Varying a nanobody against an antitoxin VbhA domain-containing protein

The target, from Pseudomonadota, possibly a single domain: MRRTRFDAALDKRAHIKKCESDGNIADSTEVRMALMSRVKRGEITLEQAQAELKKIQRTAKKNGMKTRSQAWNEG

The starting nanobody: QVQLVETGGGLVQPGGSLRLSCTASGFDSDPYEDNWVRQAPGKGLEWLSGIDVLEGTTYYVDSVKGRFTISRDNAKNTLYLQMNSLQPDDTAVYFCARAPPSRRKDNPDDYYWGQGTQVTVSS

The site was largely helical. The target presented positive charges at Arg13, Lys17, Arg32, Lys40 and Arg68, alongside the hydrophobic Met33, Met36 and Leu53. The nanobody's binding loops, CDR1 to CDR3, met these residues, while its framework lay against target Phe6 and Trp72. Numbering is sequential along each chain and follows no antibody scheme.

All structures and outcomes came from comparing computed predictions, and none was measured.

1. With aspartate in place of Glu55 in CDR2 and lysine in place of Pro108 in CDR3, predicted affinity rose. Asp55 kept the contacts with target Arg32, Leu53 and Gln57, though it sat near the like charge of target Asp27. Lys108 stayed against target Phe6 and traded packing on Leu10 for a salt bridge to Asp7. Either replacement could have helped, and this variant became the parent, the design on which the next was built.

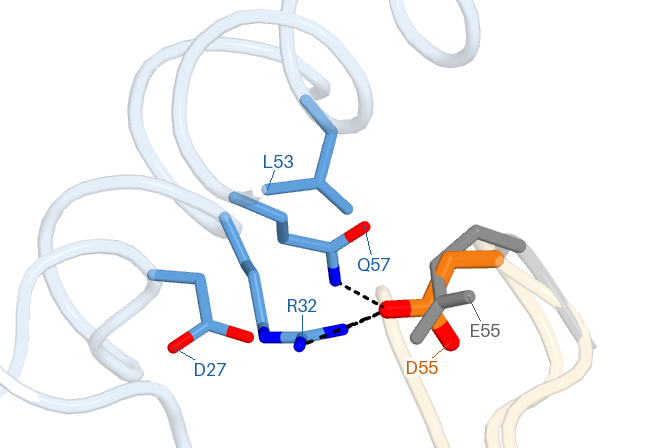
Aspartate in place of Glu55 near target Asp27, Arg32, Leu53 and Gln57, with the old side chain gray, the new one orange and the target's residues blue. In every panel, a dashed line is a polar contact in that particular model; the text follows the consensus of the predictions, so the two can differ.

2. Histidine in place of Leu54 and isoleucine in place of Asp106 came out far behind in the prediction. In the parent, Leu54 nestled against target Arg32, Met36 and Leu53, and Asp106 formed salt bridges with Arg13 and Lys17. The variant could not be placed reliably, perhaps because it disturbed both hydrophobic packing and charge pairing.

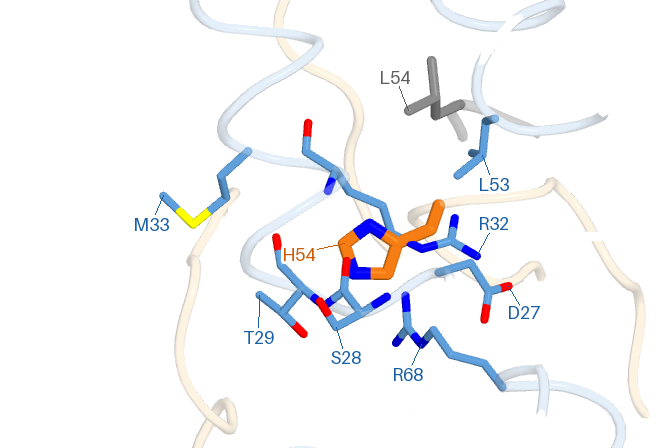
Histidine in place of Leu54, overlaid on the parent's pose near target Arg32, Met33 and Leu53.

3. Tyrosine in place of Ser29 and glutamate in place of Asn35, both in CDR1, underperformed badly in silico. Ser29 had only grazed target Met36 and Lys40, while Asn35 had hydrogen-bonded to target Arg13. Glutamate might seem a natural partner for arginine, but no dependable binding geometry emerged to show what it did.

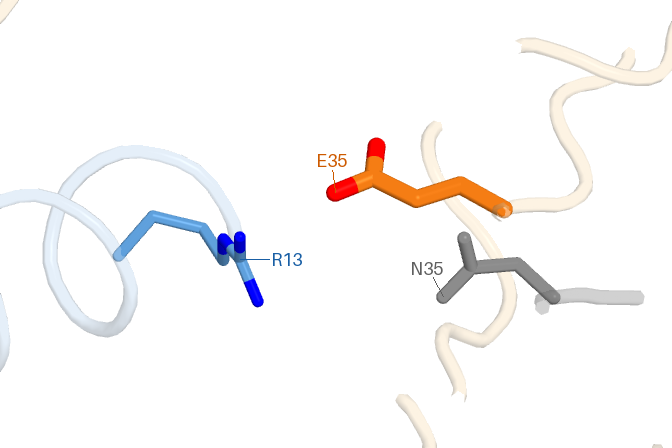
Glutamate in place of Asn35, beside target Arg13.

4. Glycine in place of Arg103 and glutamate in place of Asp106 left predicted affinity about level, and the parent was kept. Position 103 exchanged a salt bridge with target Glu30 for a backbone hydrogen bond to Lys17. Position 106 left target Arg13 and Lys17 to rest on Leu10 and Ala14. The new contacts may have offset the lost ones.

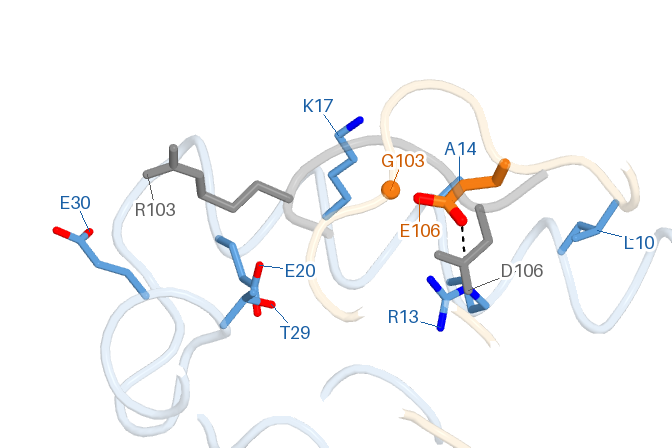
Glutamate in place of Asp106 and glycine in place of Arg103, with target Leu10, Arg13, Lys17 and Glu30.

5. With glutamate in place of Asp52, lysine in place of Asp55 and methionine in place of Lys105, predicted affinity fell sharply. Both aspartates had paired with target Arg32, Asp52 also with Arg68, and Lys105 with target Asp11. The new arrangement was uncertain, though a lysine facing Arg32 would plausibly be repelled.

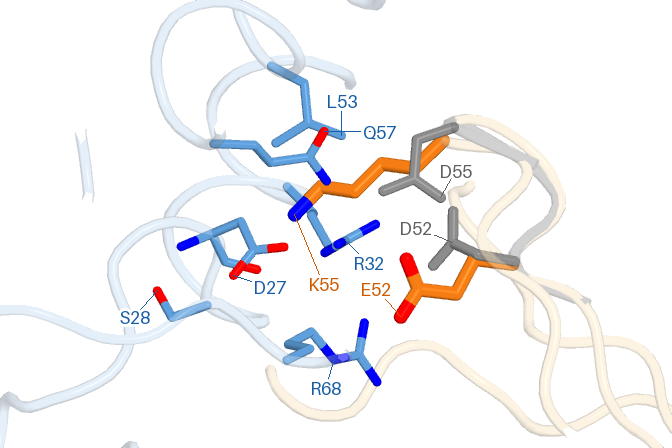
Lysine in place of Asp55 and glutamate in place of Asp52, overlaid on the parent's pose near target Arg32 and Arg68.

6. A variant with glycine in place of Ser29 and aspartate in place of Glu33 finished far behind in the prediction. Gly29 still brushed target Met36. Asp33 lost glutamate's packing against target Arg13 but kept the salt bridge and added another to Arg68. These contacts did not explain so large a drop.

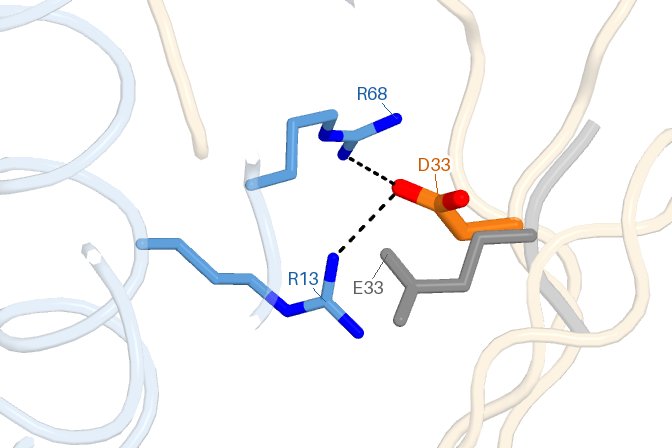
Aspartate in place of Glu33, with target Arg13 and Arg68.

7. Tyrosine in place of Ser29 and glutamate in place of Asp55 roughly matched the parent in silico and were not carried forward. Tyr29 turned a glancing contact into packing on target Met36 and Val39, while Glu55 kept aspartate's partners. Tyrosine being tolerated here suggested that Glu35 had been the trouble in variant 3.

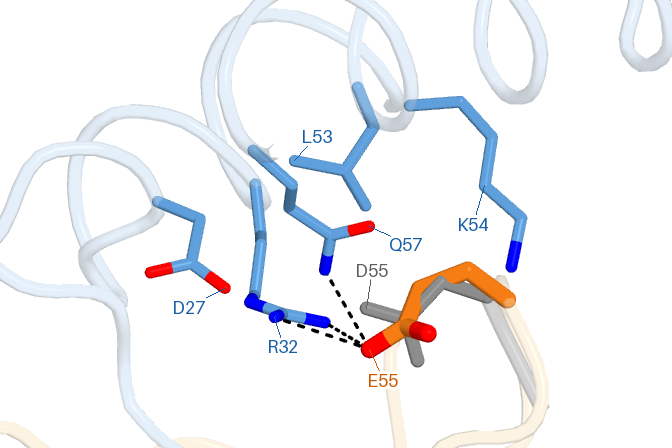
Glutamate in place of Asp55, near target Asp27, Arg32, Leu53 and Gln57.

8. Valine in place of Leu54, alanine in place of Thr57 and phenylalanine in place of Tyr111 underperformed in silico. The shorter Val54 held on to target Met36 and Gln50 but no longer reached Arg32 or Leu53, a possible cause. Position 57 remained marginal, and Phe111 added target Leu10 to its contact with Phe6.

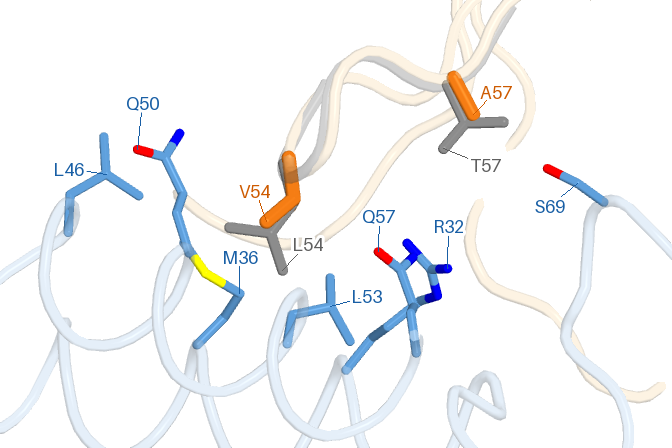
Valine in place of Leu54 and alanine in place of Thr57, with target Arg32, Met36, Leu53 and Ser69.

9. With isoleucine in place of Pro31, tryptophan in place of Arg104 and serine in place of Asp106, predicted affinity fell. Ile31 lost proline's contact with target Arg32, and the uncharged Ser106 gave up the salt bridges to Arg13 and Lys17. Binder Asp30 and Pro101 also parted from target Lys40 and Met33, respectively. A backbone hydrogen bond from Trp104 to target Lys17 apparently did not compensate.

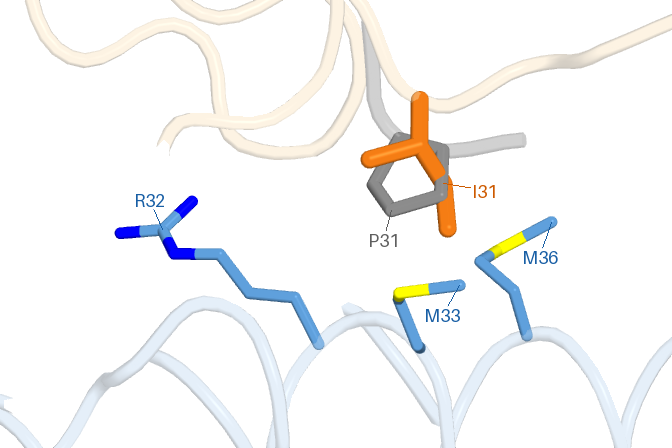
Isoleucine in place of Pro31, beside target Arg32, Met33 and Met36.

10. Proline in place of Lys108 and phenylalanine in place of Tyr111 came out about even in the prediction, so the parent stayed. Pro108 regained target Leu10 at the cost of the Asp7 salt bridge, and Phe111 now only skimmed target Phe6. That salt bridge therefore seemed dispensable.

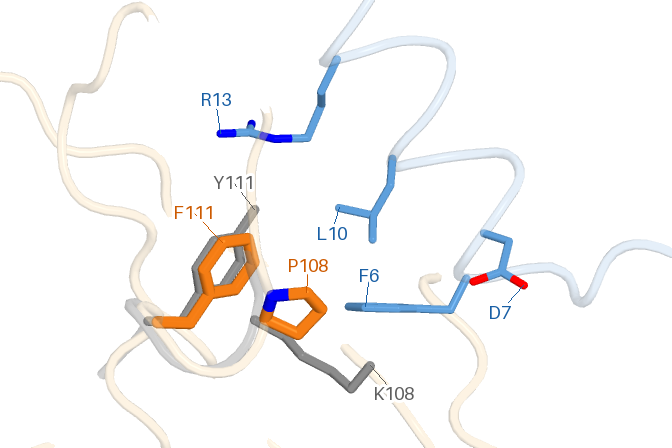
Proline in place of Lys108 and phenylalanine in place of Tyr111, near target Phe6, Asp7 and Leu10.

11. Glutamine in place of Asn35 and tyrosine in place of Pro101 came out behind in the prediction. Tyr101 spread from target Met33 onto Thr29 and Arg32, while binder Pro31 lost its own contact with Arg32. Target Arg13 lost both the hydrogen bond from position 35 and the salt bridge from binder Asp106, which may have outweighed the added packing.

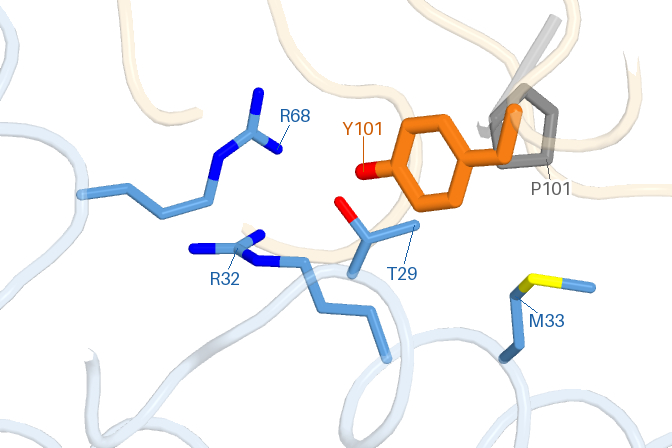
Tyrosine in place of Pro101, with target Thr29, Arg32 and Met33.

12. Proline in place of Asn35, tyrosine in place of Leu54 and valine in place of Lys105 sent predicted affinity steeply down. They removed side chains that had engaged the target at Arg13, around Met36 and at Asp11, respectively. The model settled on no clear pose; proline may have strained the backbone, or tyrosine may have been too bulky.

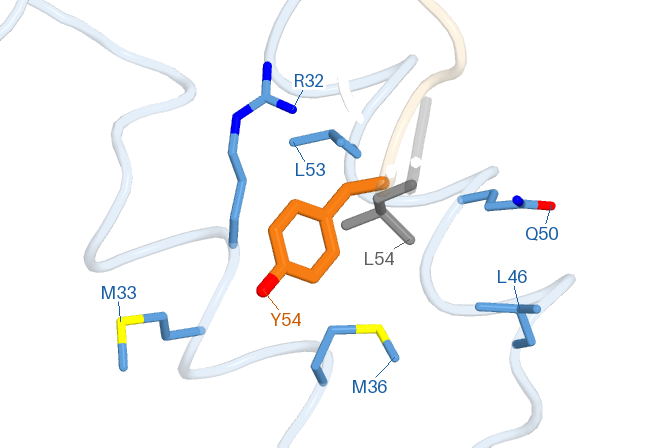
Tyrosine in place of Leu54, among target Arg32, Met36, Gln50 and Leu53.

13. Valine in place of Pro101, glycine in place of Ser102 and alanine in place of Tyr111 underperformed by a wide margin in silico. The original residues had met target Met33, Lys17 and Phe6, respectively, and the new contacts could not be assigned. A floppier CDR3 and the missing aromatic ring were both plausible causes.

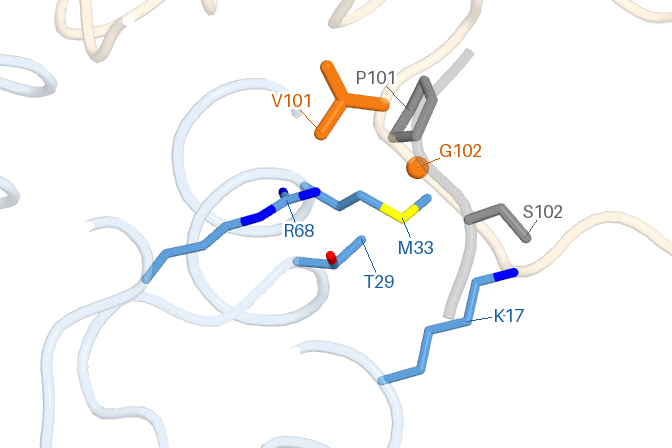
Valine in place of Pro101 and glycine in place of Ser102, near target Lys17, Thr29 and Met33.

14. With asparagine in place of Tyr59 and valine in place of Tyr111, the variant trailed far behind in the prediction. Tyr59 had lain against target Ser69 and Trp72, and Tyr111 against Phe6. No trustworthy pose resulted, but smaller side chains would be expected to cover those aromatic surfaces less well.

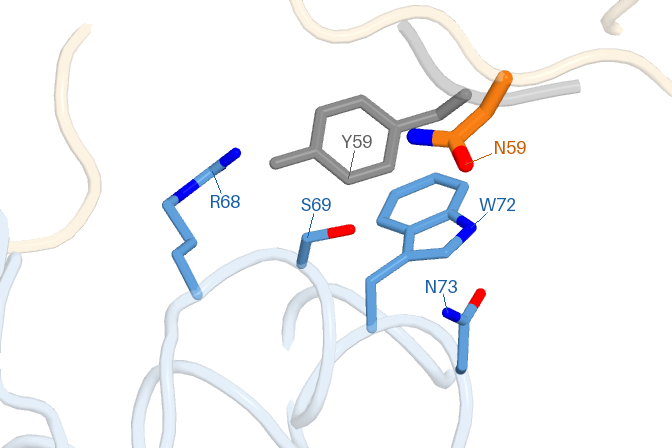
Asparagine in place of Tyr59, beside target Ser69 and Trp72.

15. Isoleucine in place of Asp30 and glycine in place of Asp52 brought a large fall in predicted affinity. Asp30 had paired with target Lys40, and Asp52 with Arg32 and Arg68. The variant's placement was unresolved, but neither replacement could supply the negative charge that these residues appeared to favor.

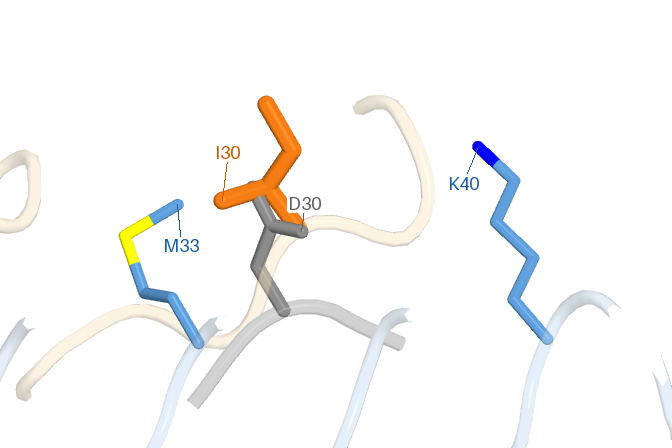
Isoleucine in place of Asp30, with target Met33 and Lys40.

16. Glutamine in place of Ser102 and isoleucine in place of Tyr111 underperformed heavily in silico. Ser102 had made a backbone hydrogen bond to target Lys17, and Tyr111 had leaned on Phe6. The new contacts were too uncertain to read, although, as in variants 13 and 14, a large loss accompanied removal of the ring at 111.

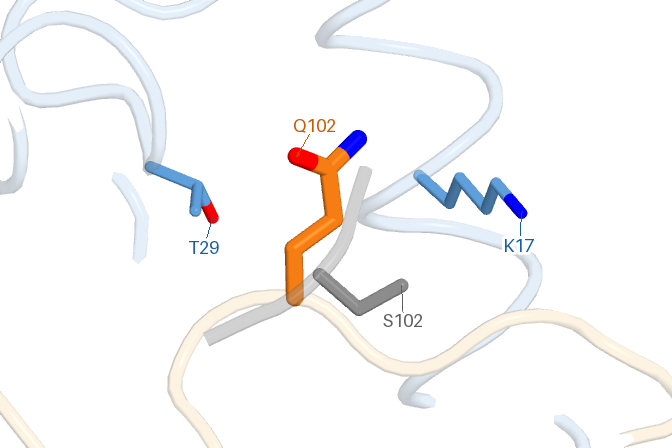
Glutamine in place of Ser102, near target Lys17 and Thr29.

17. Leucine in place of Asp55, leucine in place of Ser102 and glutamate in place of Arg104 outperformed the parent in silico. Leu55 gave up the salt bridge to target Arg32, removed the like-charge pairing with Asp27, and lay along Leu53, Lys54 and Gln57. Leu102 swapped the hydrogen bond to target Lys17 for packing on Arg13, Ile16, Thr29 and Arg68, while position 104 stayed peripheral. Other contacts shifted too: binder Pro100 gained a backbone hydrogen bond to target Arg13, and binder Asp52 lost target Arg68. Added hydrophobic burial was a likely reason for the gain, though no replacement was tested alone. This variant became the parent.

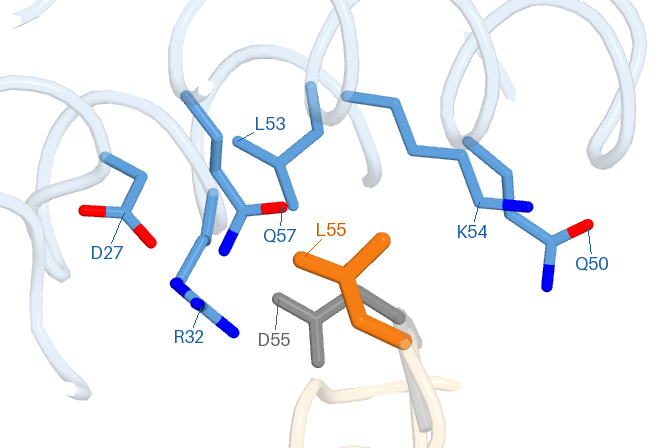
Leucine in place of Asp55, with target Asp27, Arg32, Leu53, Lys54 and Gln57.

18. With leucine in place of Pro101 and proline in place of Lys108, predicted affinity dropped far below the new parent's. Leu101 reached target Arg32 as well as Met33, and Pro108 touched Thr4 and Arg5 as well as Phe6. However, the whole nanobody shifted, and binder Asp30, Pro31 and Glu33 lost contacts with target Met33, Arg32 and Arg68, respectively. Since Pro108 had been tolerated earlier, Leu101 was the likelier cause.

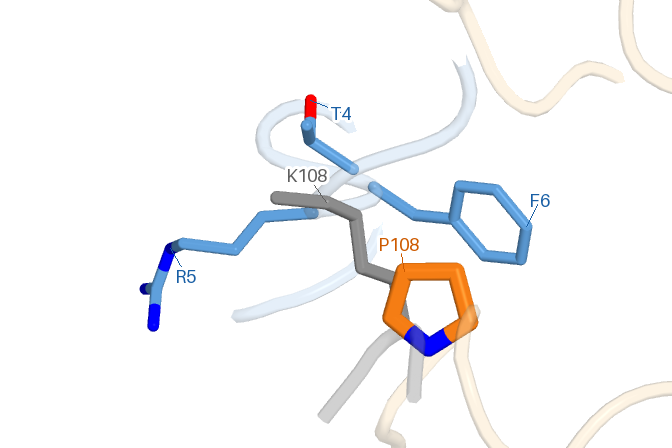
Proline in place of Lys108, beside target Thr4, Arg5 and Phe6.

The best design overall was variant 17, far ahead of the start in the prediction, with a moderately confident interface. It differed from the start by carrying Leu55, Leu102, Glu104 and Lys108.

Its sequence: QVQLVETGGGLVQPGGSLRLSCTASGFDSDPYEDNWVRQAPGKGLEWLSGIDVLLGTTYYVDSVKGRFTISRDNAKNTLYLQMNSLQPDDTAVYFCARAPPLREKDNKDDYYWGQGTQVTVSS

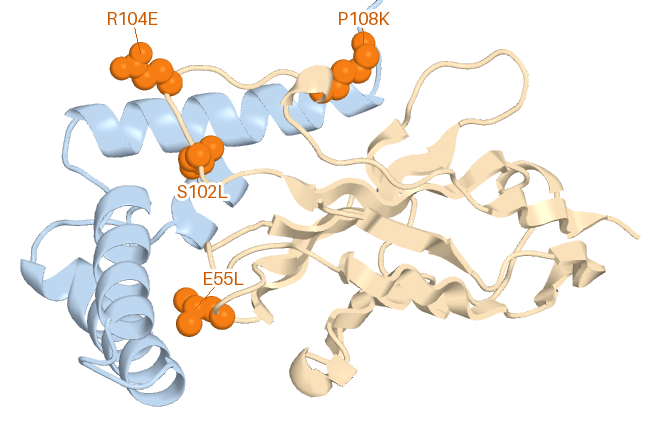
The final complex, with the target pale blue, the binder pale orange and the side chains that differ from the start as orange spheres.

The predictions favored a binder that met this target's positive charges with acids: Asp30 for target Lys40, Glu33 for Arg13 and Arg68, Asp52 for Arg32, and Asp106 for Arg13. Between those pairs they favored hydrophobic packing, with binder Pro31 and Pro101 on target Met33, leucines at 54 and 55 around target Leu53, and leucine at 102 by target Ile16. Binder Val37, Trp47, Tyr111 and Trp113 surrounded target Phe6, while Trp47 and Tyr59 covered target Trp72. Binder positions 29, 103 and 108 allowed some variation.

The predictions disfavored variants that removed the acids at 30 and 52, shortened Glu33, replaced Asn35, Leu54 or Pro101, or lost the aromatic rings at 59 and 111. Because replacements always came in groups, each of these cautions is an inference about the individual position.